Student: What is the target, and where does the binder sit?

Tutor: It is ClpS from Hyphomicrobiales, an adapter protein that delivers substrates to the Clp protease. The binder, a nanobody, is modelled on a largely hydrophobic patch of helices and loops with acidic residues alongside. Every structure and binding effect described here is computed, not measured.

Student: The target sequence is: MSQDDTVITPKTVIKPKVDKPKLYKVILFNDDYTPREFVEMILQAVFRTGDAVAHRIMITAHQKGSCVVAVYARDIAETKVTEAMDYAKEAGFPLMFTAEPEE

The starting nanobody is: DVQLVESGGGLVQAGGSLGLSCAASGTDFKILFLGWYRQAPGKQREMVATSFSEDSTNYADSAKGRFTISRDNAKNTVYLQMNSLKPEDTAVYYCNYLLQDSSGNPRHYWGQGTQVTVSS

Backbone model:
């Protein structure tokens, strides 16, 4: 079949999203370049952990490669991840967080 | 409101030394992080030296052994002593502070930049 008969079948079925509010976990990843004190400062300033919790999260990420930081609604989790990484990027560090569904 | 005032740039011969300073003014903030950055024409801004505390500093490889960051917390001032300068150190140098206001909101503040030119 050499001639493509382009039939635009409008697929107009827009199903309403079946919404349960999903919670998203924020995960910190270890890296070898971001100073540990900077990581702990970000955890406290952006994610509002206490000093001891921030230290434990940083140590766990160092030992295990990553650590869950907190759980939020999607928009809050994504906003805080973006803020944290922007602070780090502006300071020249490759600090990484993700926001992933908690299920 | 926070203002940063940089000083100390200028023209210097290769092998020479230059000291930069940057004072943060304003009230009701806590210094979370500070550092020196530079940008040569046509290049991206790069980290030179950073400080989280008096005992916690980091240096770019290009600065190690030649540059020293220091701070005076009573004056909210950061310094960069640059020794053994090379023509490739020619750039605009910027200070950066990450400050936390009384509401707990962190924000980066940048100085205006000071030109450092190293002639051969």
């Amino acid at each position: 079949m050499s001639q493509d008969d382009t039939v635009i079948t409008p697929k107009t079925v827009i199903k309403p999203k079946v919404d349960k509010p999903k919670l998203y976990k924020v995960i910190l990843f270890n890296d070898d370049y971001t100073p540990r004190e900077f990581v702990e400062m970000i955890l406290q300033a952006v994610f509002r952990t206490g000093d001891a919790v921030a230290h434990r999260i940083m140590i766990t990420a160092h030992q295990k490669g990553s650590c869950v930081v907190a759980v939020y609604a999607r928009d809050i989790a994504e906003t805080k991840v973006t803020e944290a990484m922007d602070y780090a990027k502006e300071a020249g560090f490759p600090l990484m967080f993700t926001a992933e569904p908690e299920e | 409101d926070v203002q940063l005032v940089e000083s100390g740039g200028g023209l210097v011969q290769a092998g020479g030394s230059l000291g930069l300073s940057c004072a943060a003014s304003g009230t009701d903030f806590k210094i979370l992080f500070l550092g020196w950055y530079r940008q040569a024409p046509g290049k991206q801004r790069e980290m030179v030296a950073t400080s989280f505390s008096e005992d916690s500093t980091n240096y770019a490889d290009s600065a190690k052994g030649r540059f020293t960051i220091s701070r005076d917390n009573a004056k909210n001032t950061v310094y960069l002593q640059m020794n053994s300068l090379k023509p490739e150190d020619t750039a605009v140098y910027y200070c950066n502070y990450l400050l936390q206001d009384s509401s707990g909101n962190p924000r980066h503040y940048w100085g205006q930049g000071t030109q450092v030119t190293v002639s051969s």

Numbering sequentially along each chain, without an antibody scheme, what does mutating the binder's Leu32 to Asp in CDR1 do?

Tutor: That design is predicted to bind much worse, so the start remains the incumbent, our best so far. Leu32 rests against target Met41, whereas the mutant has no reliable pose. A charge probably suits this greasy neighbour poorly.

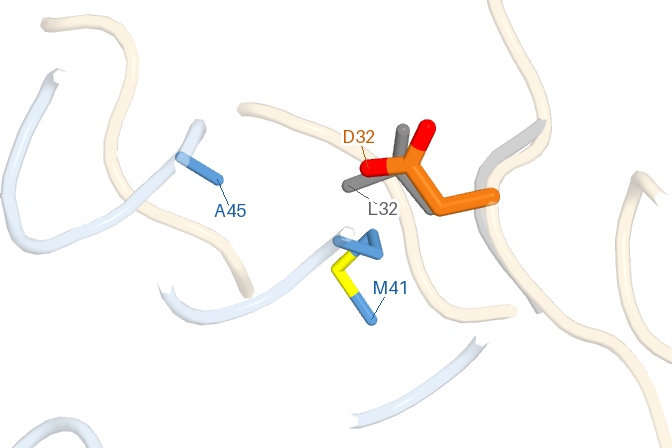
Leu32 to Asp, overlaid on the earlier pose near Met41 and Ala45, with the old side chain gray, the new orange and target residues blue. Dashes in these pictures mark polar contacts in a single prediction; the discussion ignores those that don't recur across predictions.

Student: What about Ser56 to Thr in CDR2, with Leu98 to Met in CDR3?

Tutor: The pair is predicted to bind worse and is dropped. In the incumbent, Ser56 hydrogen-bonds to target Glu37, and Leu98 nestles against target Phe38, Met41 and Tyr87. Both mutations are conservative, yet the pose becomes uncertain, and either could be responsible.

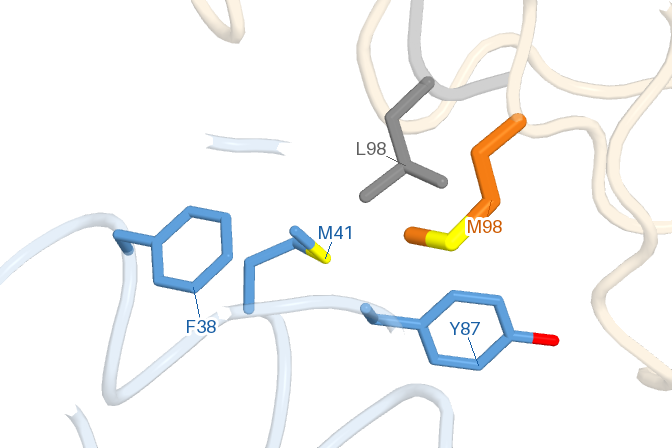
Leu98 to Met beside target Phe38, Met41 and Tyr87.

Student: And Asn58 to His in CDR2, with His108 to Phe in CDR3?

Tutor: This design is predicted to bind much better and becomes the incumbent. His58 leans on target Pro35, which Asn only grazed. Phe108 gives up histidine's hydrogen bond to the target's Tyr87 backbone but still covers Tyr87, Glu90 and Ala91. Better nonpolar packing may explain the gain, though neither mutation can be credited alone.

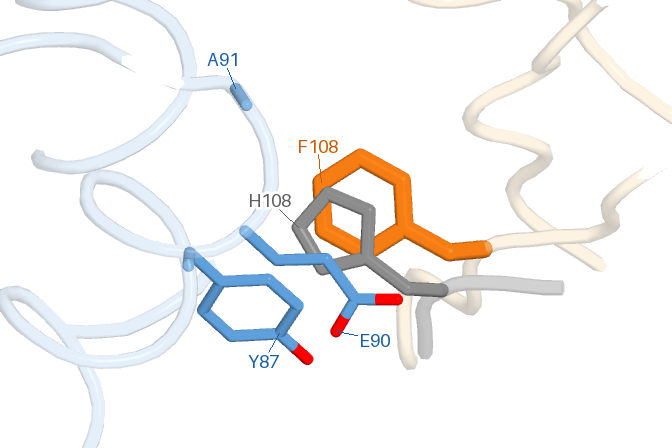
His108 to Phe beside target Tyr87, Glu90 and Ala91.

Student: How does Leu32 to Gly with Ser56 to Asp fare?

Tutor: Predicted binding is much worse. Gly32 loses hold of target Met41, while Asp56 replaces the hydrogen bond to target Glu37 with a nearby negative charge, which should repel it. Binder Phe52 also leaves target Pro35, and binder Leu98 leaves target Tyr87.

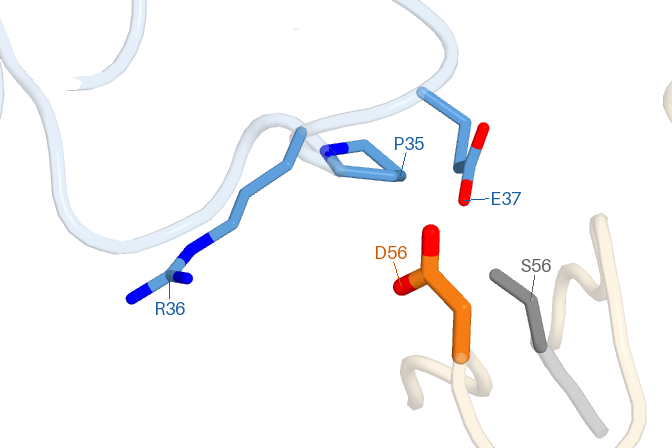
Ser56 to Asp near target Pro35, Arg36 and Glu37.

Student: Suppose His58 goes to Arg, and Pro106 in CDR3 to Leu?

Tutor: The incumbent stays, as these are predicted to bind much worse. Leu106 keeps proline's packing and backbone hydrogen bond with target Tyr87, and reaches target Ala45 too. However, Arg58 only brushes target Pro35, and binder Leu98 slips off Tyr87. Those losses may outweigh the added contact.

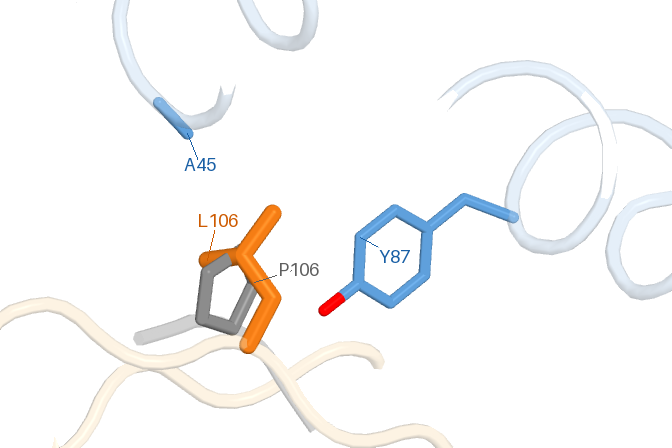
Pro106 to Leu beside target Ala45 and Tyr87.

Student: What of Phe33 to Ala in CDR1, with Phe52 to Tyr in CDR2?

Tutor: Together they are predicted to bind worse. Phe33 lies against target Phe38 and Ala91, where alanine seems too short to make lasting contact. Tyr52 retains target Glu37 and Phe38 but loses Pro35, and binder Leu98 again parts from target Tyr87.

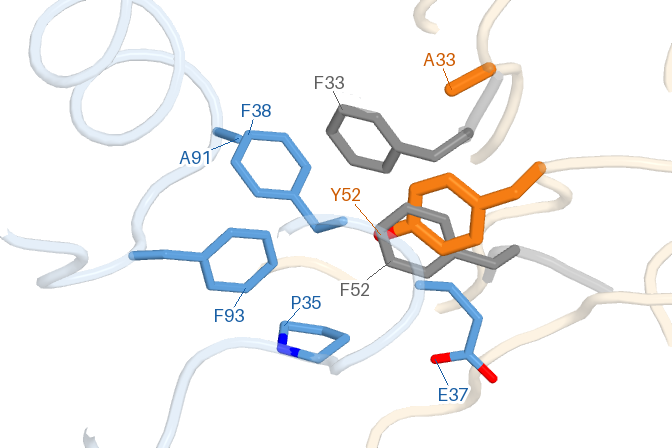
Phe52 to Tyr and Phe33 to Ala among target Pro35, Glu37, Phe38, Ala91 and Phe93.

Student: And Phe33 to Leu with Phe108 to Trp?

Tutor: The prediction is for much worse binding. The original rings cover target Phe38, Tyr87, Glu90 and Ala91 between them. With one side chain shrunk and the other enlarged, no dependable pose emerges, so shape may matter as well as hydrophobicity.

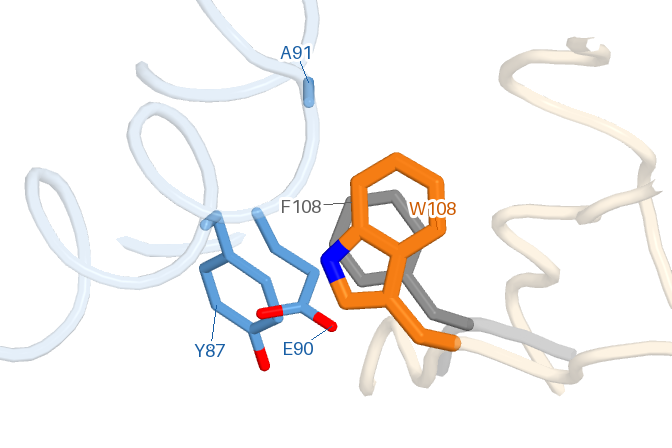
Phe108 to Trp beside target Tyr87, Glu90 and Ala91.

Student: What happens with Phe52 to Val alone?

Tutor: It is predicted to bind better, and Val52 is carried forward. Valine still meets target Glu37 and Phe38 but gives up Pro35. The contacts don't explain the gain; perhaps a compact side chain lets the surfaces settle together more easily.

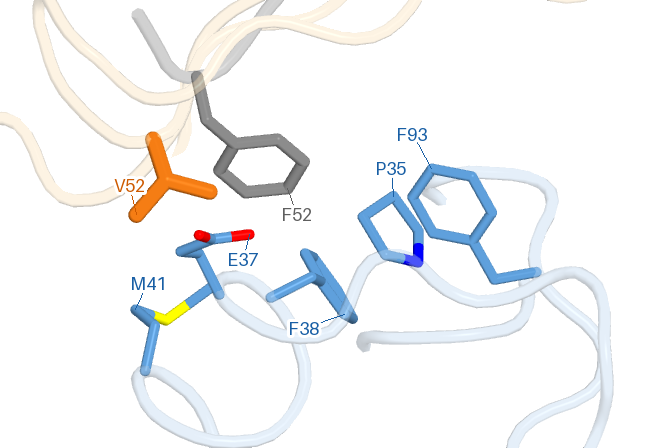
Phe52 to Val among target Pro35, Glu37, Phe38, Met41 and Phe93.

Student: How about Phe33 to Leu with Leu98 to Ser?

Tutor: That combination is predicted to bind much worse. In the incumbent, Phe33 touches target Phe38, Ala91 and Phe93, while Leu98 touches target Met41 and Tyr87. The mutant's placement is unreliable, plausibly because both mutations remove nonpolar surface from the hydrophobic centre.

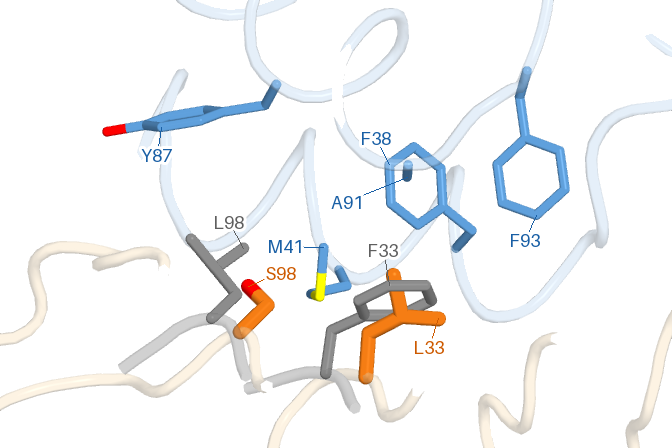
Phe33 to Leu and Leu98 to Ser near target Phe38, Met41, Tyr87, Ala91 and Phe93.

Student: And Val52 to Leu with His58 to Lys?

Tutor: Much worse binding is predicted. Leu52 adds target Pro35 to valine's contacts. Lys58 keeps Pro35, gains target Phe93 and hydrogen-bonds to the backbone of target Tyr33. These additions don't account for the result, although holding a flexible, charged lysine against nonpolar rings could be costly.

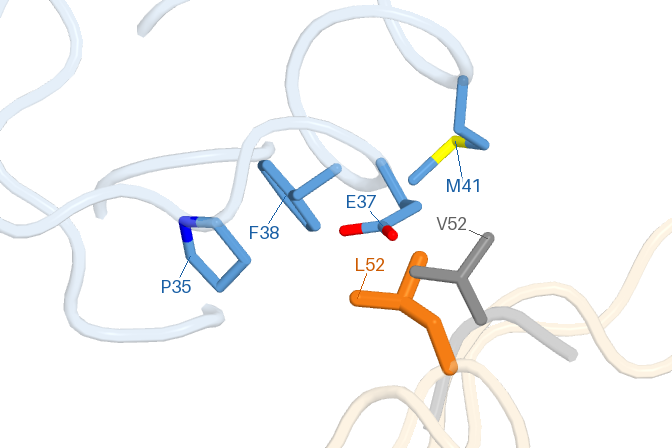
Val52 to Leu beside target Pro35, Glu37, Phe38 and Met41.

Student: What does Ser56 to Tyr do?

Tutor: It is predicted to bind worse, so serine stays. Both residues touch target Glu37, but only serine hydrogen-bonds to it. A small polar side chain may fit beside this carboxylate better than a bulky ring.

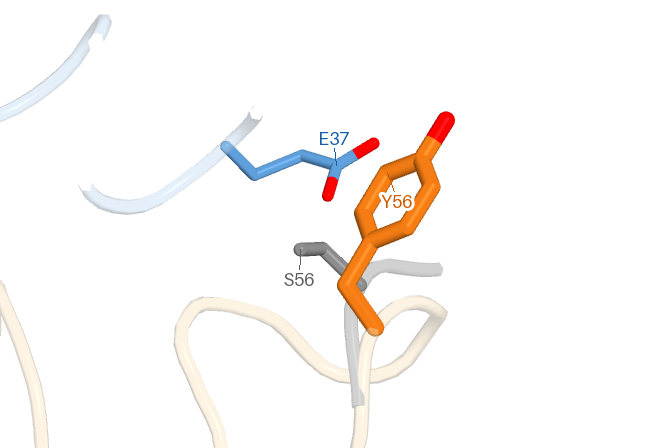
Ser56 to Tyr beside target Glu37.

Student: And Leu32 to Phe with Pro106 to Thr?

Tutor: This design is predicted to bind much worse. Phe32 still meets target Met41. Thr106 preserves the backbone hydrogen bond to target Tyr87 but no longer packs against it. That lost packing could matter, as could the extra bulk at binder position 32.

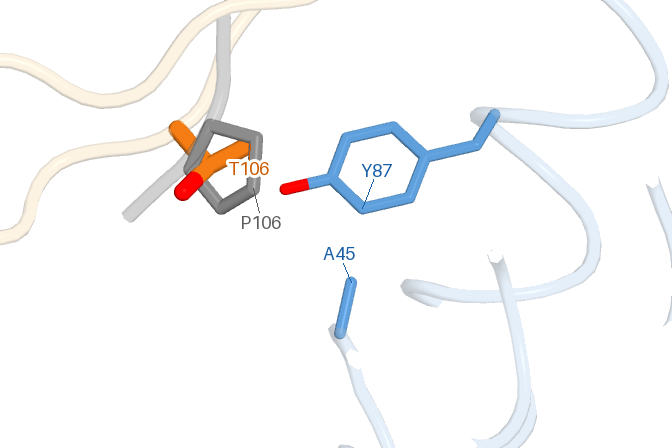
Pro106 to Thr near target Ala45 and Tyr87.

Student: What about Asp55 to Gly in CDR2, with Pro106 to Ile?

Tutor: We have a new incumbent, predicted to bind better. Ile106 keeps both the packing and the backbone hydrogen bond with target Tyr87 and adds target Ala45, while binder His58 gains target Phe93. Neither Asp55 nor Gly55 makes steady contact, but glycine may relax the loop or remove an unhelpful charge, so the credit can't be assigned.

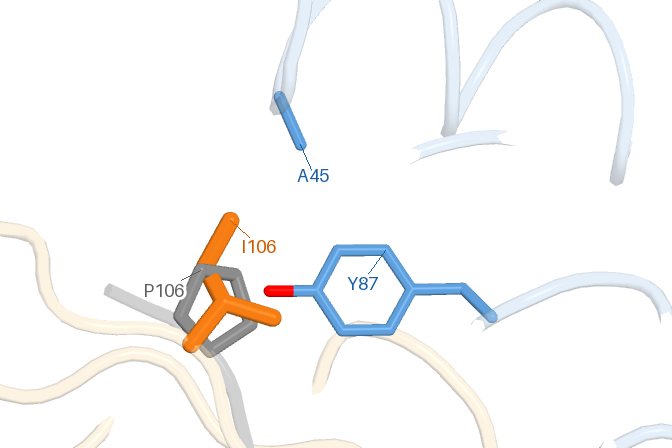
Pro106 to Ile beside target Ala45 and Tyr87.

Student: How does Phe33 to Leu do by itself?

Tutor: Alone, it is predicted to bind much worse. Leucine keeps target Phe38 and Ala91 but misses Phe93, and binder Val52 and Leu98 both lose target Met41. The phenylalanine ring seems to fill this space and seat its neighbours.

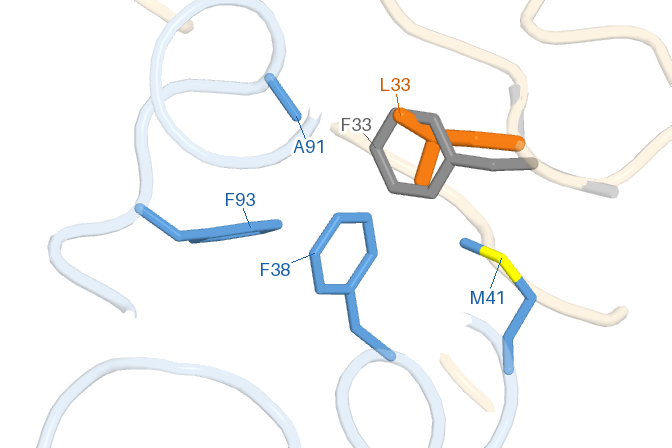
Phe33 to Leu among target Phe38, Met41, Ala91 and Phe93.

Student: And Phe33 to Tyr with Phe108 to Leu?

Tutor: Binding is predicted to be much worse, with no trustworthy pose. The first mutation adds a hydroxyl near target Phe38 and Phe93; the second removes the ring covering target Tyr87, Glu90 and Ala91. Either might upset the fit.

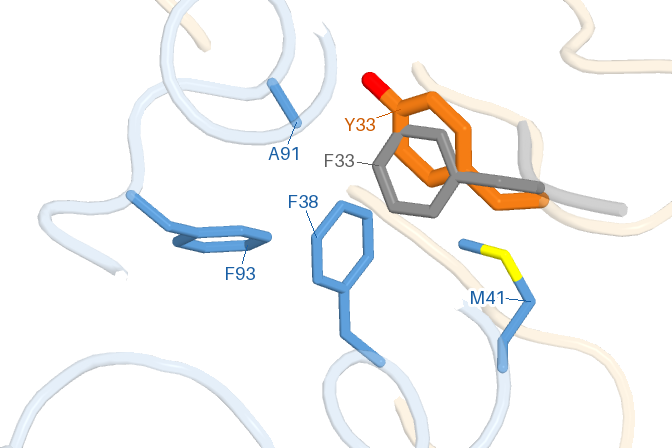
Phe33 to Tyr among target Phe38, Met41, Ala91 and Phe93.

Student: What of Thr50 to Tyr in CDR2, with Phe108 to Tyr?

Tutor: They are predicted to bind much worse than the incumbent. Tyr108 keeps phenylalanine's contacts and hydrogen-bonds to the target's Tyr87 backbone. Tyr50 presses on target Pro35 and Phe93, where threonine only skimmed Phe93. But binder His58 loses both, and binder Ser56 stops packing against target Glu37, suggesting that Tyr50 crowds its neighbours.

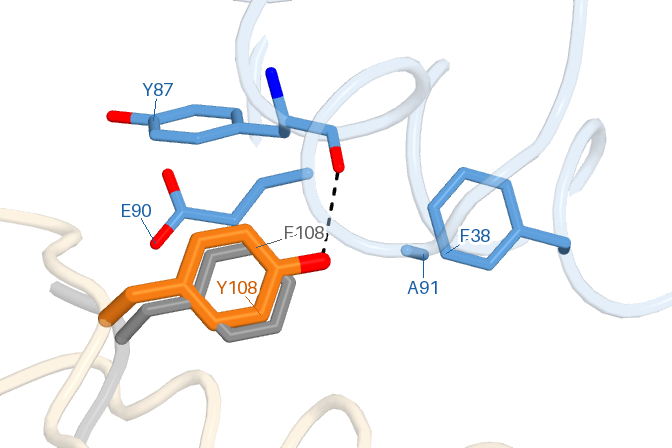
Phe108 to Tyr near target Phe38, Tyr87, Glu90 and Ala91.

Student: And Ile106 to Tyr?

Tutor: Here too the design is predicted to bind much worse. Tyrosine retains target Ala45 but loses the packing and backbone hydrogen bond with target Tyr87. Binder Val52 and His58 also lose target Met41 and Phe93, respectively, so the large ring may shift the whole nanobody.

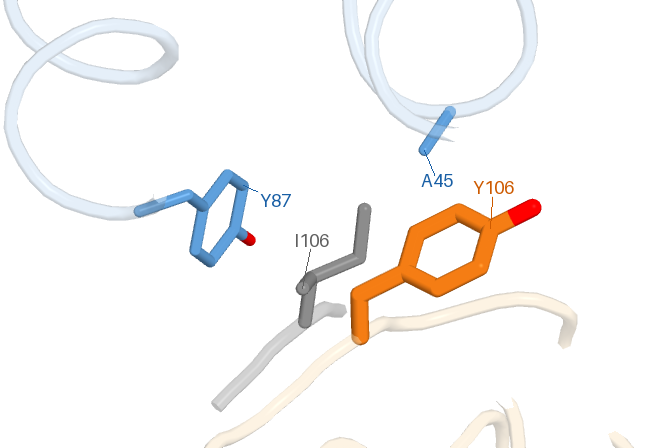
Ile106 to Tyr near target Ala45 and Tyr87.

Student: What does Ser56 to Val do?

Tutor: Valine is predicted to bind much worse. In this incumbent, serine simply rests against target Glu37, as does valine, so the contacts leave the drop unexplained. A branched, nonpolar group may sit poorly beside the charge.

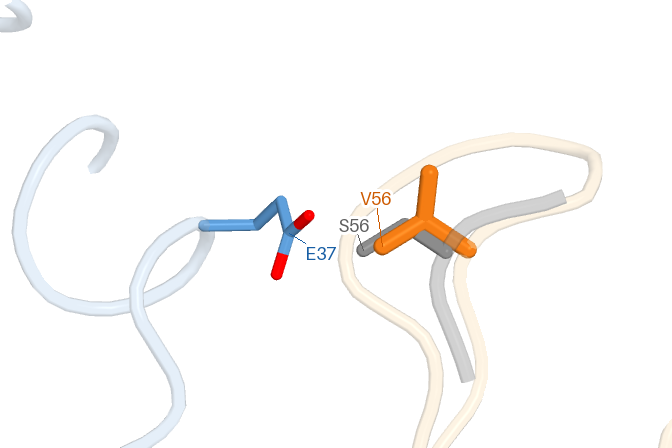
Ser56 to Val beside target Glu37.

Student: Which design is best overall?

Tutor: The one carrying Phe52 to Val, Asp55 to Gly, Asn58 to His, Pro106 to Ile and His108 to Phe. It is predicted to bind much better than the start, with a confidently modelled interface.

Its sequence is: DVQLVESGGGLVQAGGSLGLSCAASGTDFKILFLGWYRQAPGKQREMVATSVSEGSTHYADSAKGRFTISRDNAKNTVYLQMNSLKPEDTAVYYCNYLLQDSSGNIRFYWGQGTQVTVSS

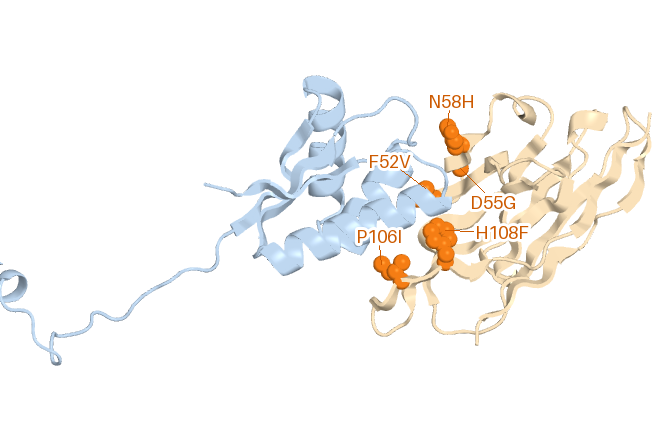
The final complex, with the target pale blue, the binder pale orange and side chains that differ from the start as orange spheres.

Student: So what does this target want from a binder?

Tutor: The predictions favor closely fitted hydrophobic side chains. Binder Phe33 covers target Phe38, Ala91 and Phe93, while binder Leu32, compact Val52 and Leu98 gather around target Met41. Binder Leu98, Ile106 and Phe108 meet target Tyr87, with position 106 also hydrogen-bonding through its backbone.

Around these, they favor small, polar Ser56 beside target Glu37, and His58 against target Pro35 and Phe93. The binder's framework residues Tyr37 and Trp110, never varied, hydrogen-bond to the target's Ala91 backbone and to Glu90, respectively.

On the binder, avoid a negative charge at 32, leucine at 33, a large ring at 52 or 106, and valine or tyrosine at 56. Long cationic side chains at 58 also look unfavorable, though they appear only in paired mutations. Extra contacts alone do not ensure better predicted binding.